# Substitutions in an antibody Fv against YjbR

The starting design is an antibody Fv that sits with its CDR-H3 against a largely hydrophobic patch of YjbR, a protein from the Bacteroidota/Chlorobiota group.

Target sequence: MITIEAFRTLALALPEATEEPHFEKISFRIKKKIFATIDEKKNLGVFKFNEIDQSVFCASSELIFYPIPNKWGKQGWTFVDLARVPTEMFEDALSISYNTVAPKKR

Starting design: VH: QVQLVQSGAEVKKPGASVKVSCKASGYDIAESLAHWVRQAPGQGLEWMGYIDLAEGEAKYNEKFRGKATMTSDTSASTAYMELSSLRSDDTAVYYCARELMFALAFDYWGQGTTVTVSS VL: DIVMTQSPSTLSASVGDRVTITCKASQDIHLFLAWYQQKPGKAPKLLISDAKSLQSGVPSRFSGSGSGTEFTLTISSLQPDDFATYFCQQDLYLPFTFGQGTKLEIK

Backbone model:
Amino acid sequence: MITIEAFRTLALALPEATEEPHFEKISFRIKKKIFATIDEKKNLGVFKFNEIDQSVFCASSELIFYPIPNKWGKQGWTFVDLARVPTEMFEDALSISYNTVAPKKR
Amino acid sequence: QVQLVQSGAEVKKPGASVKVSCKASGYDIAESLAHWVRQAPGQGLEWMGYIDLAEGEAKYNEKFRGKATMTSDTSASTAYMELSSLRSDDTAVYYCARELMFALAFDYWGQGTTVTVSS
Amino acid sequence: DIVMTQSPSTLSASVGDRVTITCKASQDIHLFLAWYQQKPGKAPKLLISDAKSLQSGVPSRFSGSGSGTEFTLTISSLQPDDFATYFCQQDLYLPFTFGQGTKLEIK
Repeated sequence: MITIEAFRTLALALPEATEEPHFEKISFRIKKKIFATIDEKKNLGVFKFNEIDQSVFCASSELIFYPIPNKWGKQGWTFVDLARVPTEMFEDALSISYNTVAPKKR
Repeated sequence: QVQLVQSGAEVKKPGASVKVSCKASGYDIAESLAHWVRQAPGQGLEWMGYIDLAEGEAKYNEKFRGKATMTSDTSASTAYMELSSLRSDDTAVYYCARELMFALAFDYWGQGTTVTVSS
Repeated sequence: DIVMTQSPSTLSASVGDRVTITCKASQDIHLFLAWYQQKPGKAPKLLISDAKSLQSGVPSRFSGSGSGTEFTLTISSLQPDDFATYFCQQDLYLPFTFGQGTKLEIK
């Protein structure tokens, strides 16, 4: 289980992360690119994974992580159930999503 | 304010085609999908597919592949759906509906376009 | 395709009554269930998303519950504005599918 406050604290601790509104949701961004969102009313988060990571997270959970059922899901955007996700799994997924979106240095 | 405004009612003969429009306003179309839903007289709702207004890519319910063609005009913020080879059982109200990025549910709907196919 | 079955098909009730409408999915859809209200000649209106989440502007007398394959929409104290047809919809698997509808009528 992850609270909205914990989500915000963990996401904003990532390097150069910012918080901005995204319609009626909260978005977290790195260099203007979304790496996570919170839908407070639905108690759902969204992360971006590459194809391999998305398959792993979605297969290893009882629909705690699941692809969005449209074009965004095919692009790697994945729902996370904030009521059911274990804290350690959430922290791992958040870090992976951030690294998926953040530009590489060099 | 968010609005989806559809074209007016159409009466067509069997074998004709019709093109329904849905103009979006009051939001950023780049982060949304436009869905098409039909409702035959006295019947329930049936999902037909969606189109990405910004990029023009469409996804169809297999049931409507070949019947419906979804296109968009991004500069006009307008989605189109063309129905071909009309039959009497294509008579229905056709709605467009908005799905925001990551939302899934359809939070705003157009007023509907009645298409009547009669011989 | 996932079949969504609503019950009852028609429900008669009086102002002030508590009513419950049931929606059953043919397979597990977790919380991916929306409820819509439709009045004659009007487009559907989203009431509830993710089984339980009330949309902005929807009166608190509406509530949703359930998960998996069985879901309910409850109106705690019916008002005149609530007489309409109600649809459930699953939004986990394509194609998205709707229940056949429940018509709520004045008794």

Every structure and effect described here comes from computational prediction, not measurement. Numbering is sequential along each chain; binder residues carry VH or VL, and unprefixed residues belong to the target.

At the centre, VH F102 nestles among T37, V46, I68, W72 and W77. CDR-H2 presents acidic side chains to K71, CDR-H1 reaches H22 and F23, and VL meets K41, K42, L63, Y66 and F79. Each variant is compared with the parent sequence, the best design up to that point.

## VH F102->V, VL F32->I and VL L92->Y

VH F102 fills the central patch, VL F32 rests against Y66 and F79, and VL L92 grazes L63, Y66 and P69. Replacing all three is predicted to weaken binding greatly. No reliable pose emerges, so the loss of two aromatic contacts is only a plausible explanation.

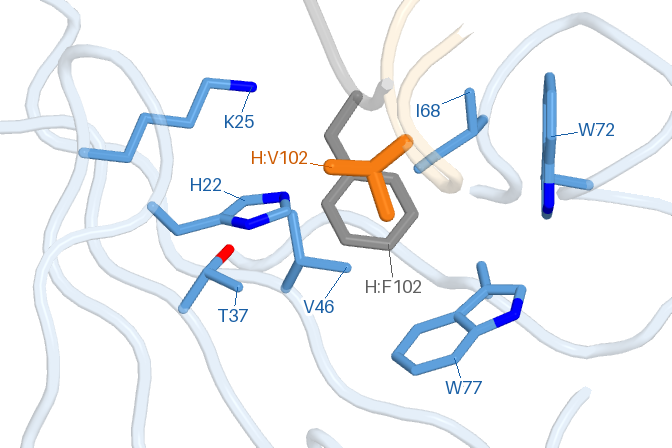
VH F102->V near V46, I68, W72 and W77, with the old side chain gray, the new one orange and target residues blue. These views use one predicted model apiece and draw its polar contacts as dashes; the text goes by what most predictions agree on, which may be fewer bonds.

## VH M101->E and VL H30->R

VH M101 lies against H22 and W72, and VL H30 against L63. Predicted binding is essentially unchanged, and the parent sequence stays. The glutamate hydrogen-bonds to H22 and W72, while the arginine bonds to the L63 backbone and pairs with D81. Desolvating these charges, with the arginine also close to R84, may offset the new bonds.

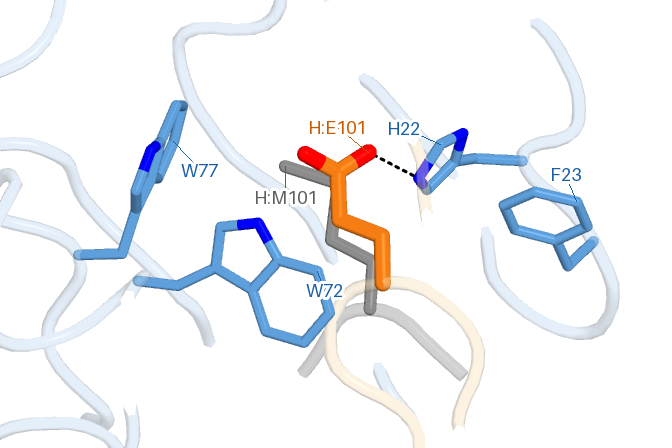
VH M101->E beside H22, F23, W72 and W77.

## VH S32->I and VH F102->V

VH S32 only brushes W72, whereas VH F102 contacts it along with the rest of the central patch. This pair is predicted to destabilize the complex severely, and the Fv cannot be placed with confidence. Valine is probably too short to replace the ring, though the isoleucine may contribute.

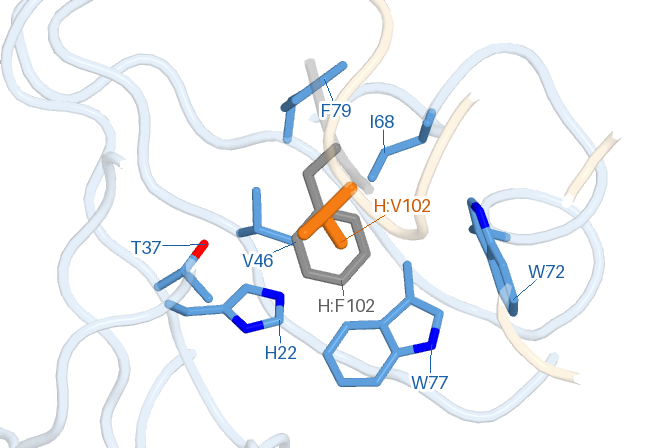
VH F102->V among T37, V46, I68, W72 and W77.

## VH M101->Q and VL H30->R

The residues replaced are again VH M101, on H22 and W72, and VL H30, on L63. The variant is predicted to strengthen binding, and both substitutions are carried forward. Glutamine hydrogen-bonds to H22 and stays against W72, while arginine engages D81 and the L63 backbone. Only glutamine separates this from the VH M101->E variant, suggesting that a neutral amide suits these aromatic surroundings better than a charge.

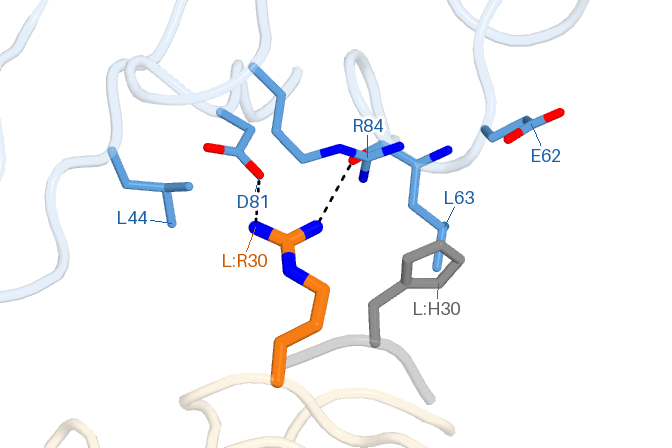
VL H30->R with L63, D81 and R84.

## VH E57->D, VL S53->T and VL F96->Y

In the parent sequence, VH E57 forms a salt bridge with K74, VL S53 touches K41, and VL F96 leans on P69. Together the substitutions are predicted to stabilize the complex, and all three are kept. The aspartate pairs with K71, as VH E55 now does too. The threonine contacts K41 and K42, while the tyrosine only skims P69 and N70. Gathering acids around K71 may explain the gain, but no substitution is isolated.

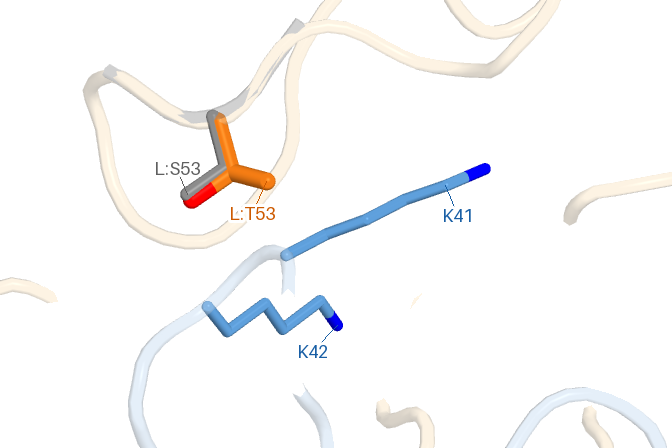
VL S53->T near K41 and K42, with the old binder laid onto the new pose.

## VH D57->Y and VL F32->M

VH D57 pairs with K71, and VL F32 contacts Y66 and F79. There is little change in predicted stability, so neither substitution is retained. Tyrosine lies along K71 without the salt bridge, and methionine keeps only Y66. New packing of VL L92 against Y66 and VL L94 against P69 may compensate.

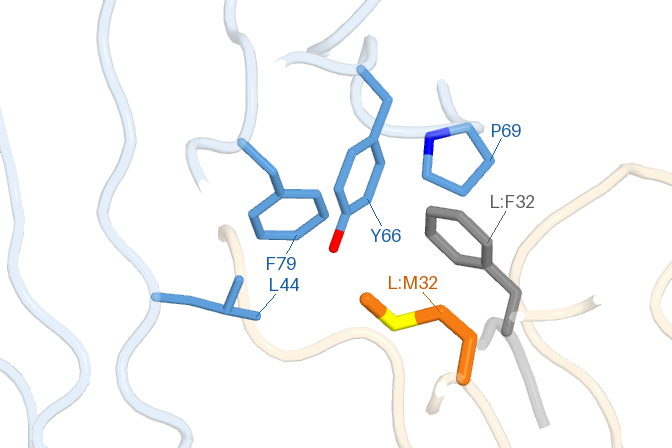
VL F32->M with L44, Y66, P69 and F79.

## VH S32->A, VH E99->N and VL Y96->F

VH E99 hydrogen-bonds to N70; VH S32 makes marginal contact with W72, as does VL Y96 with P69 and N70. The combination is predicted to weaken binding. Phenylalanine regains the P69 packing and alanine changes little, but asparagine loses the N70 bond, and VH E55 and VH D57 both release K71. Those polar losses probably dominate.

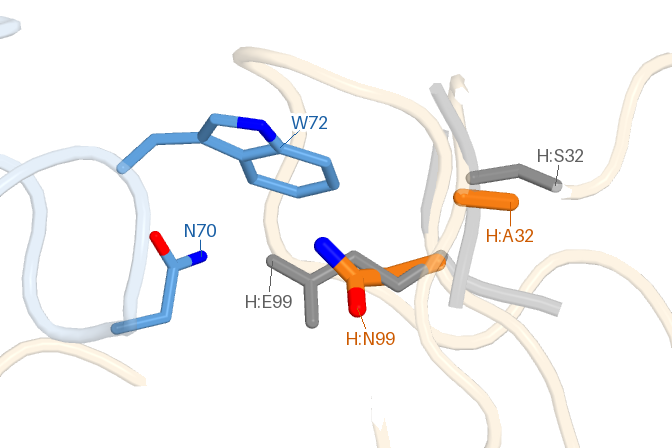
VH E99->N and VH S32->A beside N70 and W72.

## VH F102->Y and VL D50->N

VH F102 occupies the hydrophobic centre, and VL D50 sits against K42. A large destabilization is predicted. Tyrosine keeps most of the ring's contacts but loses T37, and asparagine still touches K42, so the contacts hardly explain the size of the effect. Burying a hydroxyl or removing a charge beside a lysine could each be costly.

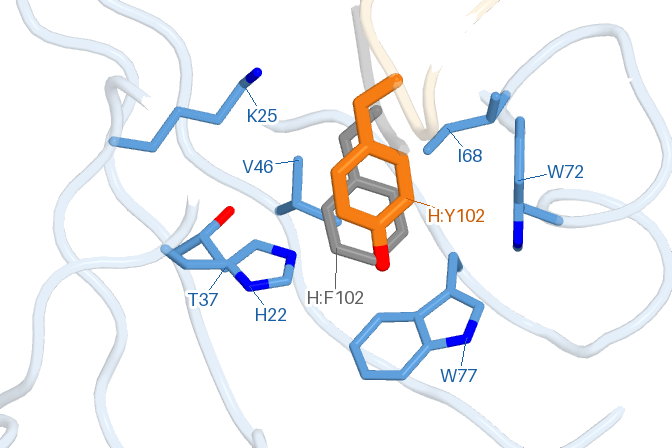
VH F102->Y among T37, V46, I68, W72 and W77.

## VH S32->K and VL D50->E

VH S32 lies at the edge of W72, and VL D50 contacts K42. Lengthening both is predicted to weaken binding sharply, leaving no trustworthy pose to inspect. Lysine may fit poorly in the serine's space, but the glutamate cannot be excluded as a cause.

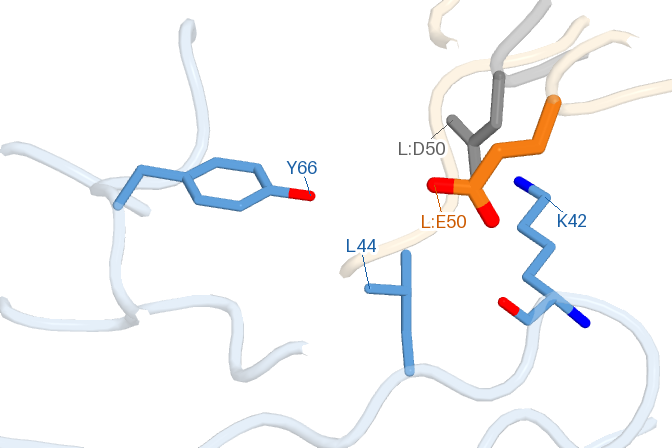
VL D50->E near K42, L44 and Y66.

## VH E99->R, VH L104->Y and VL D50->N

VH E99 bonds to N70, VH L104 covers P69 and F79, and VL D50 meets K42. The variant is predicted to destabilize the complex greatly, and its geometry is uncertain. A charge reversal and added bulk could disturb CDR-H3, although VL D50->N also appears in an earlier large loss.

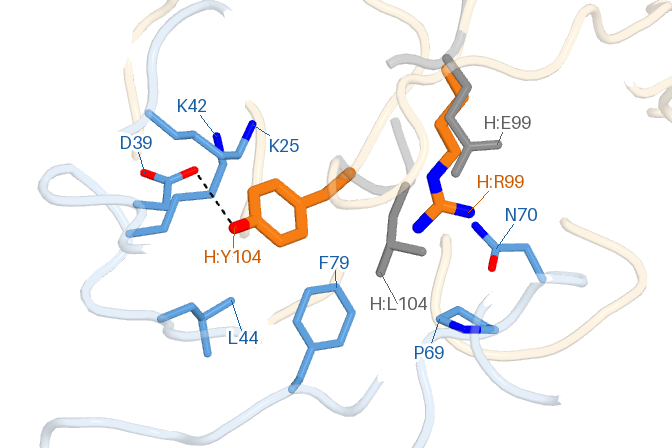
VH L104->Y and VH E99->R with P69, N70 and F79.

## VH A30->I and VL S49->D

Both positions are peripheral: VH A30 grazes F23, and the framework residue VL S49 just reaches K42. Binding is predicted to stay about level, and the parent sequence stands. Isoleucine adds no real packing, while aspartate forms a salt bridge with K42. Such a pair may gain little over contact with water.

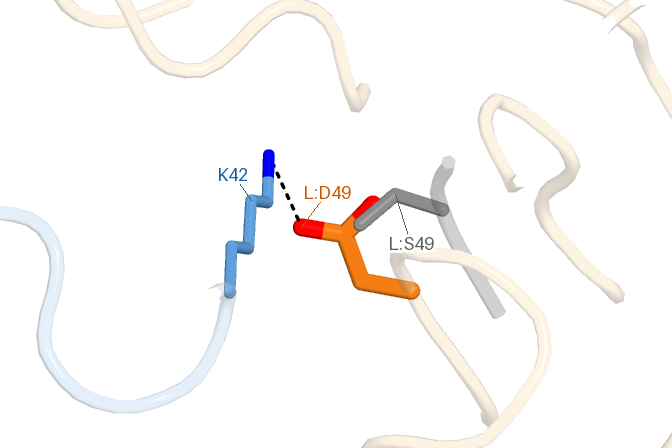
VL S49->D beside K42.

## VH A103->D and VH A105->Y

VH A103 bonds to K42 through its backbone, and VH A105 has no persistent target contact. These substitutions are predicted to strengthen binding greatly, and both enter the parent sequence. Aspartate keeps the backbone bond and adds a salt bridge to K25, despite nearby D39, while tyrosine lies against K41. VL F32 also gains L44, VL D50 gains K41, and VL L92 gains Y66. The larger side chains seem to recruit surface that the alanines leave unused, though their shares cannot be separated.

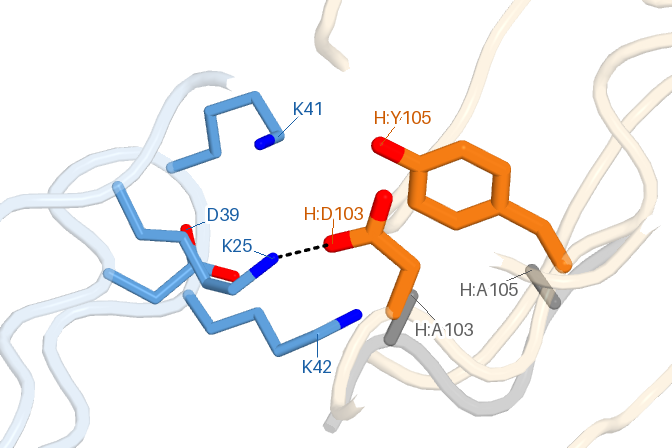
VH A103->D and VH A105->Y with K25, D39, K41 and K42.

## VH L33->R, VH F102->I and VL Y93->E

VH L33 spans N70, K71 and W72, VH F102 now touches K25 as well as its hydrophobic patch, and VL Y93 brushes L63. Much weaker binding is predicted, with no dependable pose. Losing the central ring and placing arginine near K71 are both likely liabilities.

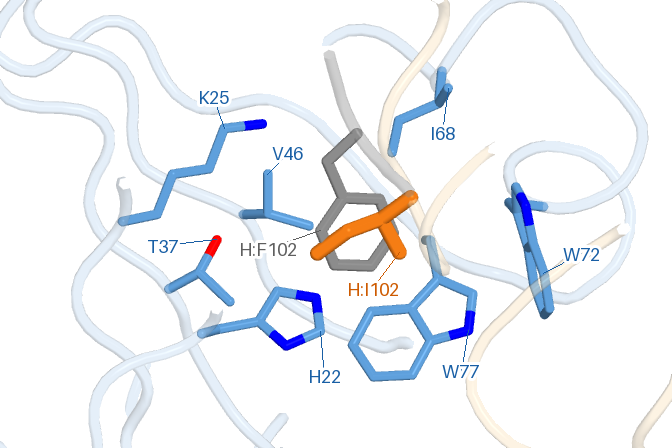
VH F102->I among K25, V46, I68, W72 and W77.

## VH D52->W and VL S49->E

VH D52 forms a salt bridge with K71, while VL S49 lightly touches K41. The pair is predicted to destabilize the complex substantially. Tryptophan contacts K71 and W72, and glutamate pairs with K42, but K71 loses its bridges to both VH D52 and VH E55, and VL D50 leaves K41. Added packing apparently cannot replace the charge network.

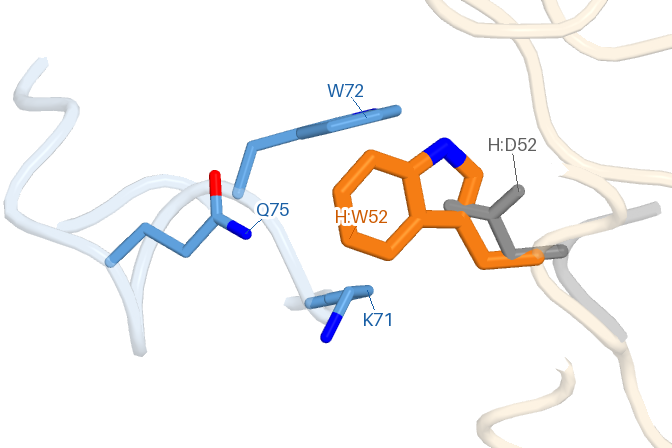
VH D52->W beside K71, W72 and Q75.

## VH S32->L and VH D57->E

VH S32 skims W72, and VH D57 lies against K71 in a salt bridge. This variant is predicted to weaken binding. Leucine gains no contact, and glutamate finds no steady partner. The shorter acid may be better placed for K71, though the leucine could carry its own cost.

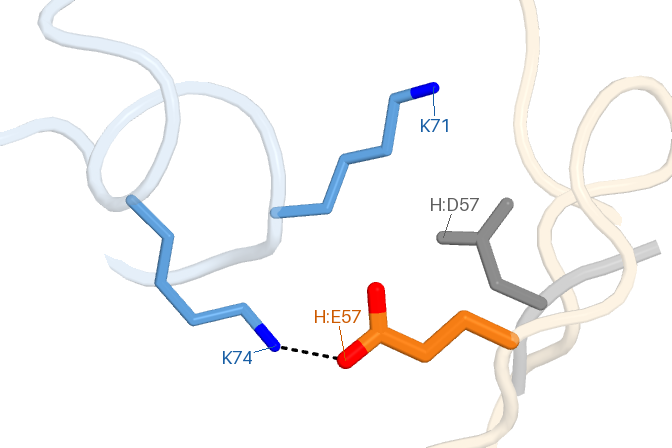
VH D57->E with K71 and K74.

## VH E31->K and VH E99->D

VH E31 rests on H22 and F23, and VH E99 hydrogen-bonds to N70. The complex is predicted to be destabilized. Lysine preserves the packing, but aspartate loses the N70 bond, and the backbone bond from VH D103 to K42 disappears. As with asparagine at VH 99, insufficient reach is a reasonable inference, although the charge reversal at VH 31 may also matter.

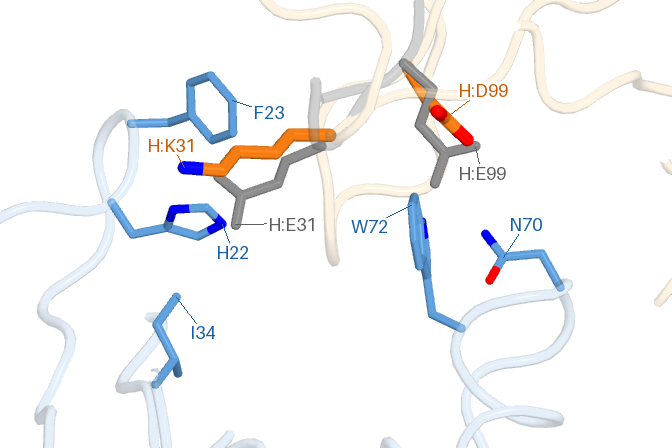
VH E31->K and VH E99->D with H22, F23, N70 and W72.

## VH D52->Q and VH L100->G

VH D52 pairs with K71, and VH L100 leans on F23. Changing both is predicted to weaken binding. Glutamine contacts K71 and W72 and hydrogen-bonds to Q75, but forms no salt bridge. Glycine nearly vacates F23, which VH R98 and VH Q101 now touch, while VH L33, VL R30 and VL L92 each lose an interaction. The missing charge and a looser CDR-H3 could both contribute.

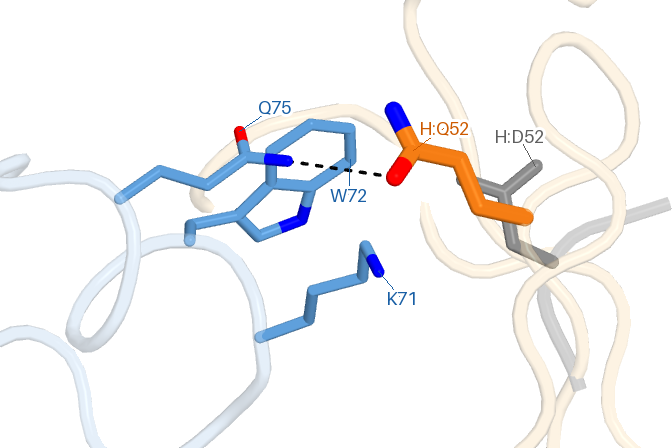
VH D52->Q beside K71, W72 and Q75.

## The resulting design

The best design overall is the variant that adds VH A103->D and VH A105->Y to VH E57->D, VH M101->Q, VL H30->R, VL S53->T and VL F96->Y. Its interface is modelled with confidence, and it is predicted to bind far more strongly than the starting design.

Final sequence: VH: QVQLVQSGAEVKKPGASVKVSCKASGYDIAESLAHWVRQAPGQGLEWMGYIDLAEGDAKYNEKFRGKATMTSDTSASTAYMELSSLRSDDTAVYYCARELQFDLYFDYWGQGTTVTVSS VL: DIVMTQSPSTLSASVGDRVTITCKASQDIRLFLAWYQQKPGKAPKLLISDAKTLQSGVPSRFSGSGSGTEFTLTISSLQPDDFATYFCQQDLYLPYTFGQGTKLEIK

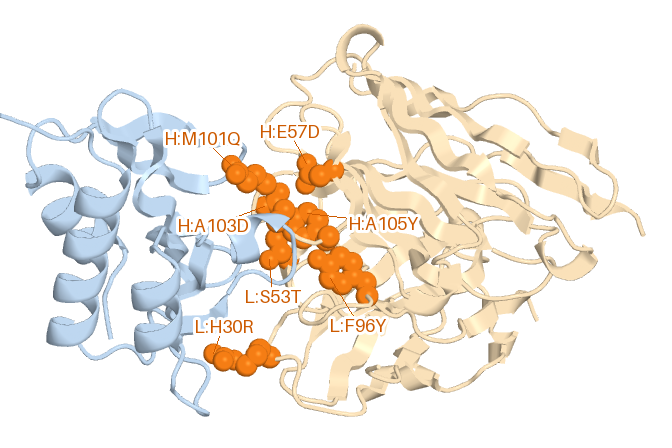
The whole final complex, with the target pale blue, the binder pale orange and side chains that differ from the start as orange spheres.

## What this target wants from a binder

The predictions favor a hydrophobic centre with phenylalanine at VH 102, flanked by leucines at VH 33, 100 and 104. Around it they favor acids facing the target's lysines: VH D52, VH E55 and VH D57 at K71, VH D103 at K25, and VL D50 at K42. The preferred design also has a glutamate at VH 99 long enough to reach N70, a neutral amide at VH 101 for H22, a tyrosine at VH 105 against K41, and an arginine at VL 30 facing D81.

Every variant that replaces VH F102 or VL D50 is predicted to bind far more weakly, even when the changes are conservative. Those altering VH S32, VH D52 or VH E99 also lose ground. Because the substitutions come in groups, these are positions to treat cautiously rather than individually proven requirements. An extra peripheral salt bridge, as from VL 49, brings no evident predicted benefit.